Designing a minibinder for a bacterial DeoR/GlpR transcriptional regulator

The target is a bacterial DeoR/GlpR transcriptional regulator: MKQMLANNRKRLILETLKKKGGIKITELAEKLNKSRMTITRDMDELANNGLLLRVHGGAVSNISRSYEPPYFSRKGLRNEAKQAIASAANDLITEGNTLILDVGSTTRELAHHLKSRKNLTVITPSLEHAMDLAGNSAMKLIVTGGIVRLGEMSLVGPISENSLKEFNVDKAFIGAGGVDLKAGLTEYNMEDAQVKKYIIENTRQSIVLADSTKLGSVTLSNVIPMEKIDILITDSEAEPVFIEGLEEMGVQVIIAKQFKKEVREYLEG

The starting minibinder is: MTVKEIREELEEIREILNDIIEAGPEPEDEDDAYWLMYQALNLRKSLQYHKDDPEYEELMDLIPELKEKVKYILKKLS

Predicted structure:
Amino acid sequence: MKQMLANNRKRLILETLKKKGGIKITELAEKLNKSRMTITRDMDELANNGLLLRVHGGAVSNISRSYEPPYFSRKGLRNEAKQAIASAANDLITEGNTLILDVGSTTRELAHHLKSRKNLTVITPSLEHAMDLAGNSAMKLIVTGGIVRLGEMSLVGPISENSLKEFNVDKAFIGAGGVDLKAGLTEYNMEDAQVKKYIIENTRQSIVLADSTKLGSVTLSNVIPMEKIDILITDSEAEPVFIEGLEEMGVQVIIAKQFKKEVREYLEG
Amino acid sequence: MTVKEIREELEEIREILNDIIEAGPEPEDEDDAYWLMYQALNLRKSLQYHKDDPEYEELMDLIPELKEKVKYILKKLS
């Protein structure tokens, strides 16, 4: 069954989109007498099921190309796991470190932390991360070069691969299409997978950043067995049996900080 | 992060919390209130790299303001 709606509110969102082609979160929140956060959560669920296209500040019908201007509630709320993982990764970085920063949305959250850091050397095959970091004059930023692969905005092919071989860095932060106990680290695209192999080969410490939805997932291209990875950082939704399996392989697993406990302590102080 | 980016993020958090308060907090808002406060604390860490910026004290003052809004939301849900 293709019908993903379990409640009346999500049905009303889809009906409104059908009539108007696009709608703002603020309009739906007012119409439905709900907070913008409630509407944002509904829209993200519907988008994940392919029932609408998210735009900044709202949504459009899959058959409509009208976009709305940017609205409130954009950045951190839908990426909670990725932000927690990135914060934990940032805590591993010390002044003077040399890093490779892989492509991907979770490593992008780490790149946002690095914008304000000092005395780091960062190498990246990501045009997106390079642009995010280019304004940090206290950082040495090295961009590999390569053929631009649209979508991820990754730099791939022999130029990228050969650039990575020129370095031996302290830490590499690596994205994942999937992490599986048998198949290992996998990636959707073969050219991205090949670049990842060179990243892993040219770091003293390999650190995979993967939210729990990636655990147990196998995608098209094998990158490396997980026993060759030093650290996995994931979120608190990771299943204990999977964590145990990785630890038995010699992989250190870091569960991103229990943010509720940290917040409670602050609220009581 | 630049001071401008930190300000934008803190002000966005404030607006979200205000919207939740105005609409009347719901049980689903509890986790989001915790998460938003966590984000504000991370922004406070980033702000420490900008102690010489003229906006530093003003932005640091937003953190306790957000704290009180989160406390209010959580109290209404308890």

All structures and effects on binding described here are computed predictions, not measurements.

What happens when the binder takes E to Q at position 26, N to L at 42 and S to D at 46? This candidate scores about level with the start, which remains the working design. The binder's loop residue 26 loses its salt bridge to target K34. On helix 2, L42 only grazes the target, as N42 did, but D46 gains a hydrogen bond to target H113. The binder shifts, and its K45 reaches target S87 and D91. Gains and losses may cancel.

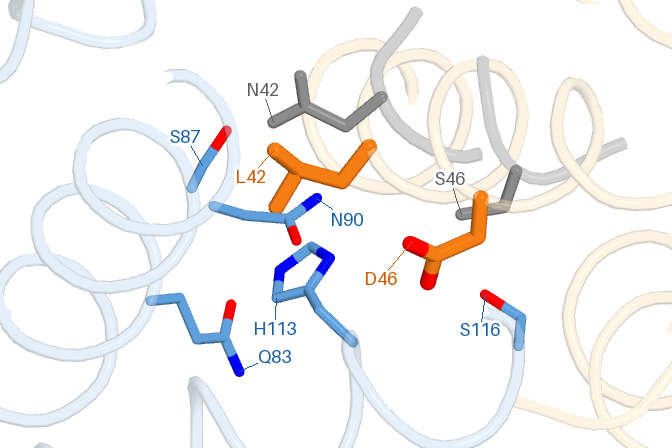
S to D at 46 and N to L at 42, with old side chains gray, new ones orange, and target residues including Q83, S87 and H113 blue. Dashes in these pictures mark polar contacts in a single prediction; the text counts only contacts that most of the models share.

What if N to L at 42 and S to D at 46 come with Y to V at position 34? The candidate scores above the start and becomes the working design. On helix 2, V34 keeps tyrosine's packing against target F259, K260 and V263 but gives up R264. Binder D46 hydrogen-bonds to target H113, while K45 again gains a hydrogen bond to target S87 and a salt bridge to D91. The advantage over the first candidate could come from valine, from keeping E26, or both.

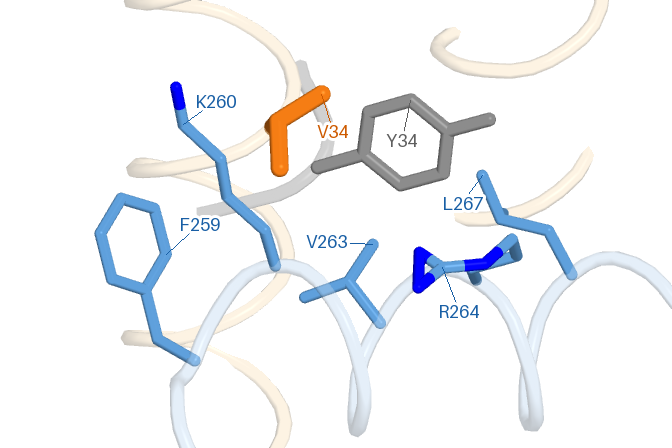
Y to V at 34, beside target F259, K260, V263 and R264.

How does the binder fare with V back to Y at position 34 and D to A at 46? It scores below the working design. Y34 touches the same target residues as valine, but alanine cannot replace aspartate's hydrogen bond to target H113 or its packing against S116. Binder M1, E5 and Q39 also lose polar contacts, and together these losses probably outweigh the gains elsewhere.

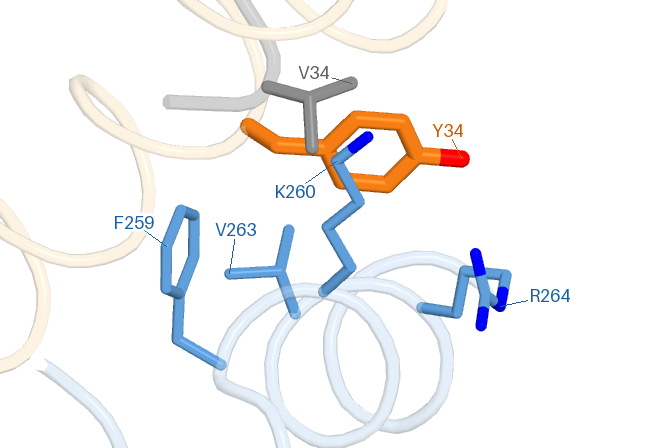
V to Y at 34, with target F259, K260, V263 and R264.

And with D to I at position 32 alongside V to Y at 34? This pair also scores below the working design. On helix 2, D32 lies against target M37 and forms a salt bridge with R41, whereas uncharged isoleucine merely brushes target R65. The binder moves, and its D19 loses contacts with target S35 and R36. Removing the charge may loosen that region.

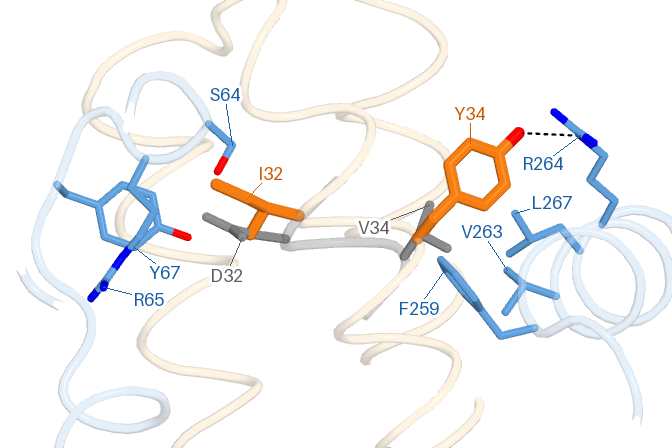
V to Y at 34 and D to I at 32, near target R65, Y67, V263 and R264.

What comes of D to E at position 31, Y to F at 38 and L to F at 42? The score falls far below that of the working design. Among the original helix 2 residues, D31 pairs with target K260, Y38 rests on target F259 and V263, and L42 skims target Q83, S87 and H113. The mutated binder cannot be placed reliably, so no new contacts show which mutation is responsible.

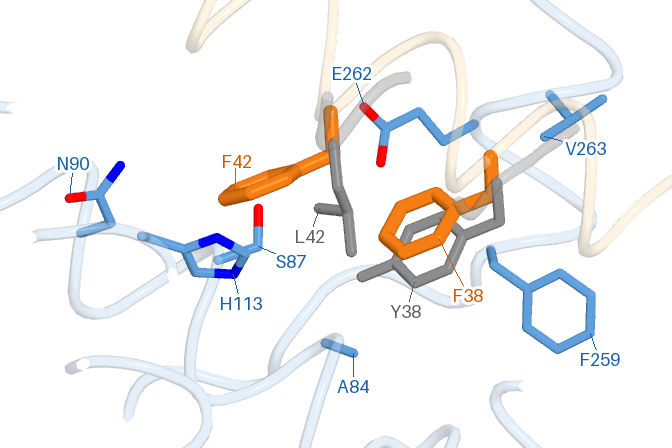
Y to F at 38 and L to F at 42, with target S87, H113, F259 and V263.

Where do L to W at position 41 and L to S at 42 leave the binder? It scores far below the working design, and its placement is again uncertain. Binder L41 sits against target V263 and Y266. Tryptophan may be too bulky there, and serine removes nonpolar surface next door, but the two effects cannot be separated.

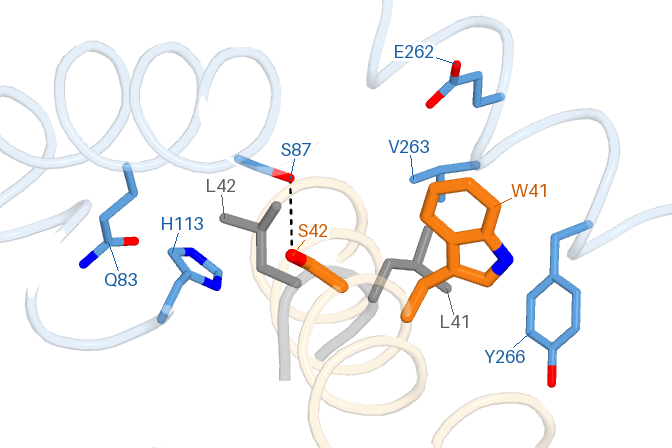
L to W at 41 and L to S at 42, with target Q83, H113, V263 and Y266.

What about I to M at position 16 with K to H at 45? This candidate too scores far below the working design. On helix 1, I16 touches target M37, while K45 on helix 2 bonds to target S87 and D91. Histidine, shorter and mostly uncharged, would probably lose the D91 salt bridge, though no dependable structure emerges to support this or to clear methionine.

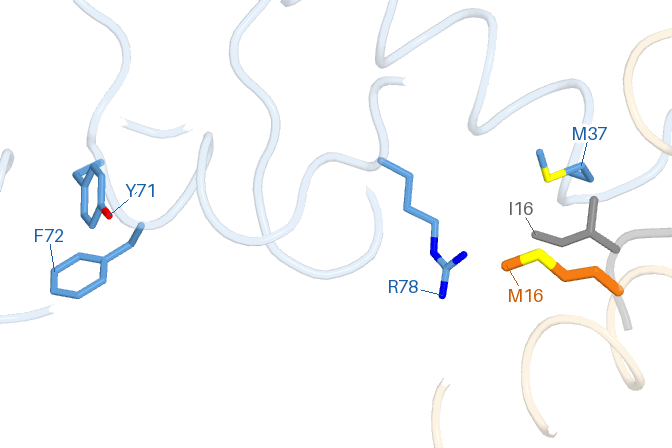
I to M at 16, with target M37, Y71, F72 and R78.

How do E to D at position 15 and V to Y at 34 perform together? They score about even with the working design, which is kept. On helix 1, E15 scarcely meets target R36, whereas D15 hydrogen-bonds to it through its own backbone. Y34 adds packing against target R264. Either tyrosine costs little, or D15 makes up for it.

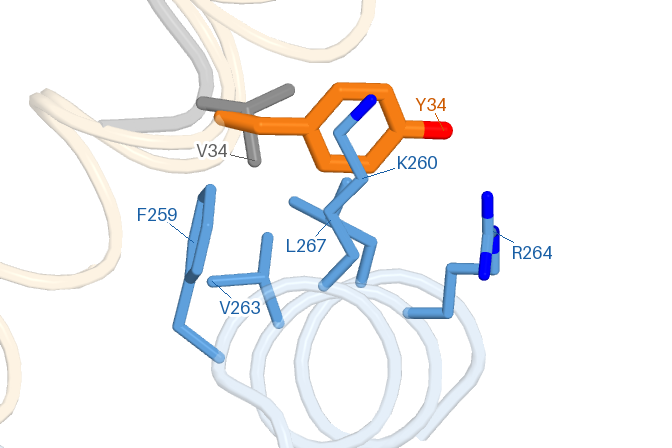
V to Y at 34, among target F259, K260, V263, R264 and L267.

What is the effect of E to S at position 26 and D to V at 32? The candidate scores below the working design. Binder E26 and D32 form salt bridges with target K34 and R41 respectively, and neither uncharged replacement stays in contact. As with isoleucine at 32, binder D19 lets go of target S35 and R36, suggesting that this positively charged patch prefers acidic partners.

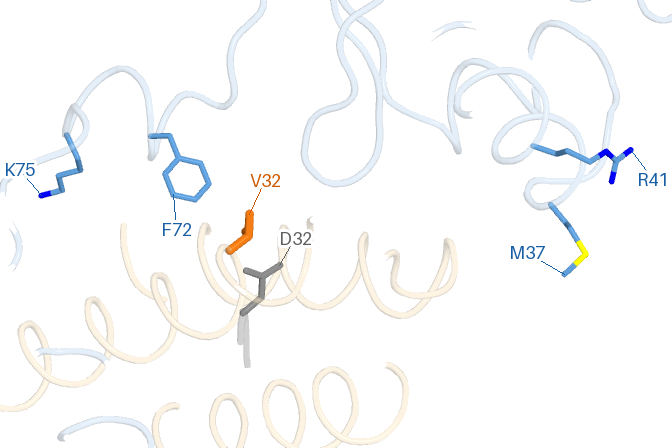
D to V at 32, near target M37, R41, F72 and K75.

What if V to Y at position 34 comes with E to M at 12 and R to M at 44? The result scores below the working design. E12 on helix 1 has no lasting target contact, R44 on helix 2 only grazes target Y266, and neither methionine finds a partner. Y34 again reaches target R264, while binder D46 loses packing against target H113. These small changes do not clearly explain the drop.

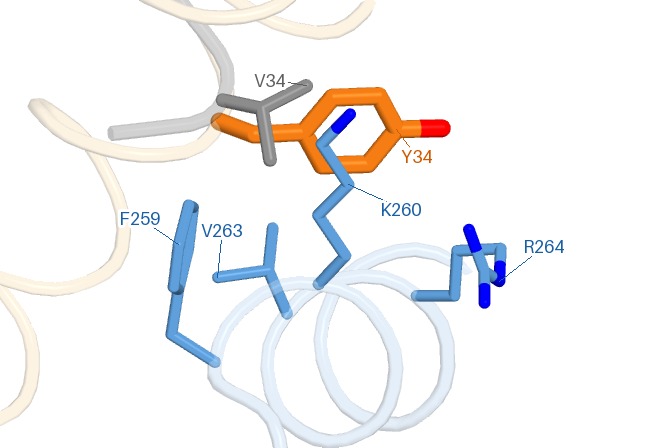
V to Y at 34, next to target F259, K260, V263 and R264.

How does the binder respond to D to F at position 19, D to F at 29 and L to W at 36? With these mutations it scores below the working design. D19 on helix 1 and D29 on helix 2 make salt bridges with target R36 and R41 respectively, which phenylalanine cannot do. W36 reaches target Y67, where leucine had no partner, but the binder shifts and sheds contacts with target K34, S35 and M37. The lost pairings probably outweigh the new packing.

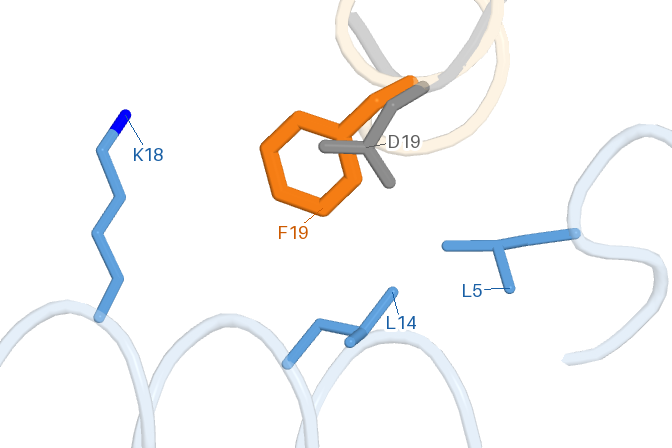
D to F at 19, with the old binder laid onto the new pose and target L5, L14 and K18 drawn.

What follows from M to N at position 1 and E to D at 15? This candidate scores far above the working design and takes its place. At the binder's tip, N1 keeps methionine's backbone hydrogen bond to target S116 and adds a backbone-to-backbone bond with target H112. Binder H50 also gains a hydrogen bond to S116, though W35 leaves target Q83. D15 has no stable contact, so closer polar pairing around the tip is a plausible cause, but neither mutation is tested alone.

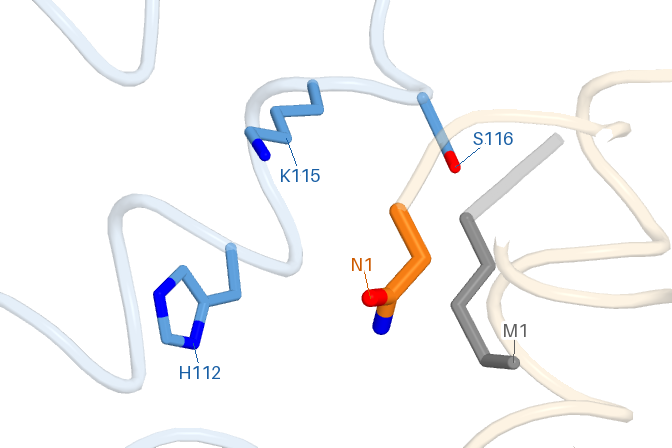
M to N at 1, beside target H112, K115 and S116.

Where does the score land with N to H at position 1 and I to R at 16? It is roughly unchanged, so the working design keeps N1 and I16. H1 retains both backbone bonds and leans on target H112. I16 now has no consistent partner, whereas R16 touches target M37 and T40 and forms a salt bridge with D44. Arginine also lies near target R54, and repulsion between the like charges may offset those gains.

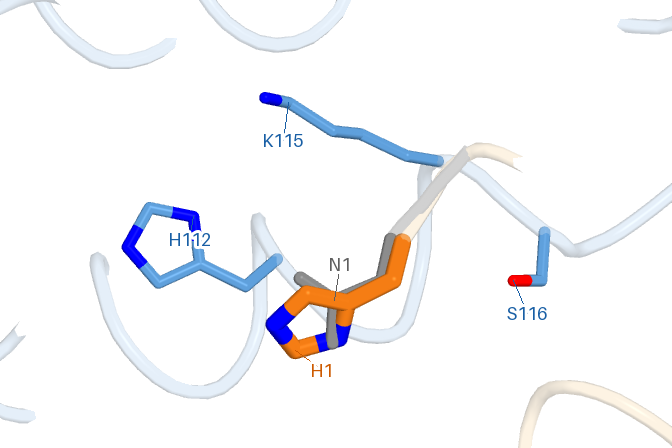
N to H at 1, with the old binder laid onto the new pose, near target H112, K115 and S116.

What do E to D at position 12, Y to W at 38 and D to Q at 46 bring? Together they score below the working design. D12 gains a salt bridge to target R74. W38 still rests on target F259 and V263 but loses tyrosine's hydrogen bond to the backbone of target A84. Q46 no longer bonds to target H113, and binder N1 loses both backbone bonds. These missing hydrogen bonds may explain the decline.

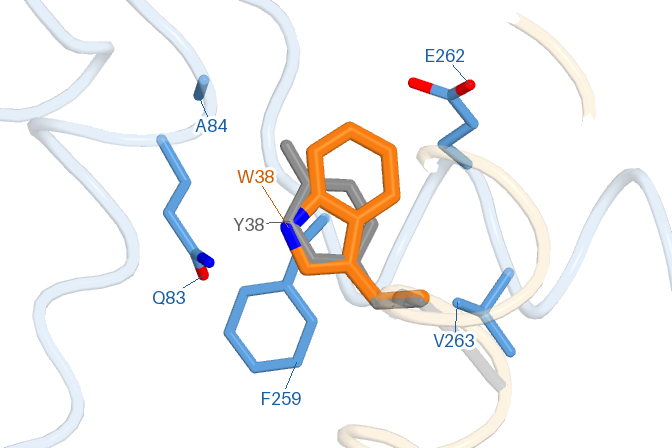
Y to W at 38, with the old binder laid onto the new pose, among target Q83, A84, F259 and V263.

The best design overall carries M to N at position 1, E to D at 15, Y to V at 34, N to L at 42 and S to D at 46. It scores far above the start, with a confidently predicted interface, and its sequence is: NTVKEIREELEEIRDILNDIIEAGPEPEDEDDAVWLMYQALLLRKDLQYHKDDPEYEELMDLIPELKEKVKYILKKLS

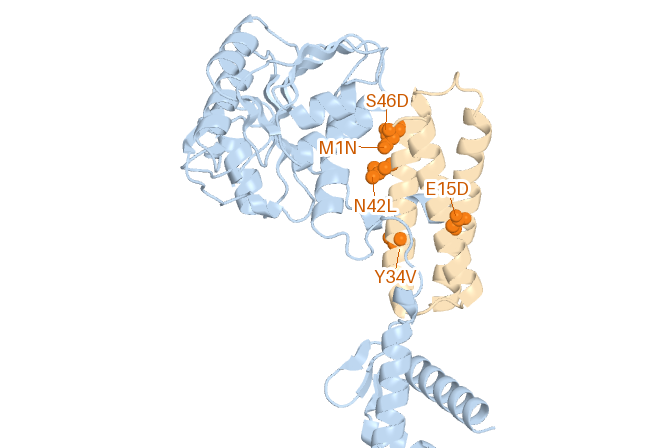
The whole final complex, with the target pale blue, the binder pale orange and side chains that differ from the start as orange spheres.

The predictions favor a binder whose helix 2 carries most of the interface. Its nonpolar and aromatic V34, W35, M37, Y38 and L41 cover target F259, V263, Y266 and L267, supported by I63, K67, V70 and K71 on helix 3. Valine suffices at 34, and no candidate restoring tyrosine scores above the working design.

Around that core, the predictions favor matched polar groups: aspartate at 31 for target K260, lysine at 45 for target S87 and D91, aspartate at 46 for target H113, and a first residue, asparagine or histidine, whose backbone reaches target H112 and S116. They argue against replacing D46 or putting nonpolar residues at 19, 29 and 32, although those three aspartates lie outside the final interface. The steepest drops come in candidates that alter 38 or 41 along with 42, or 45 along with 16. Because mutations always come in combination, each preference remains an inference.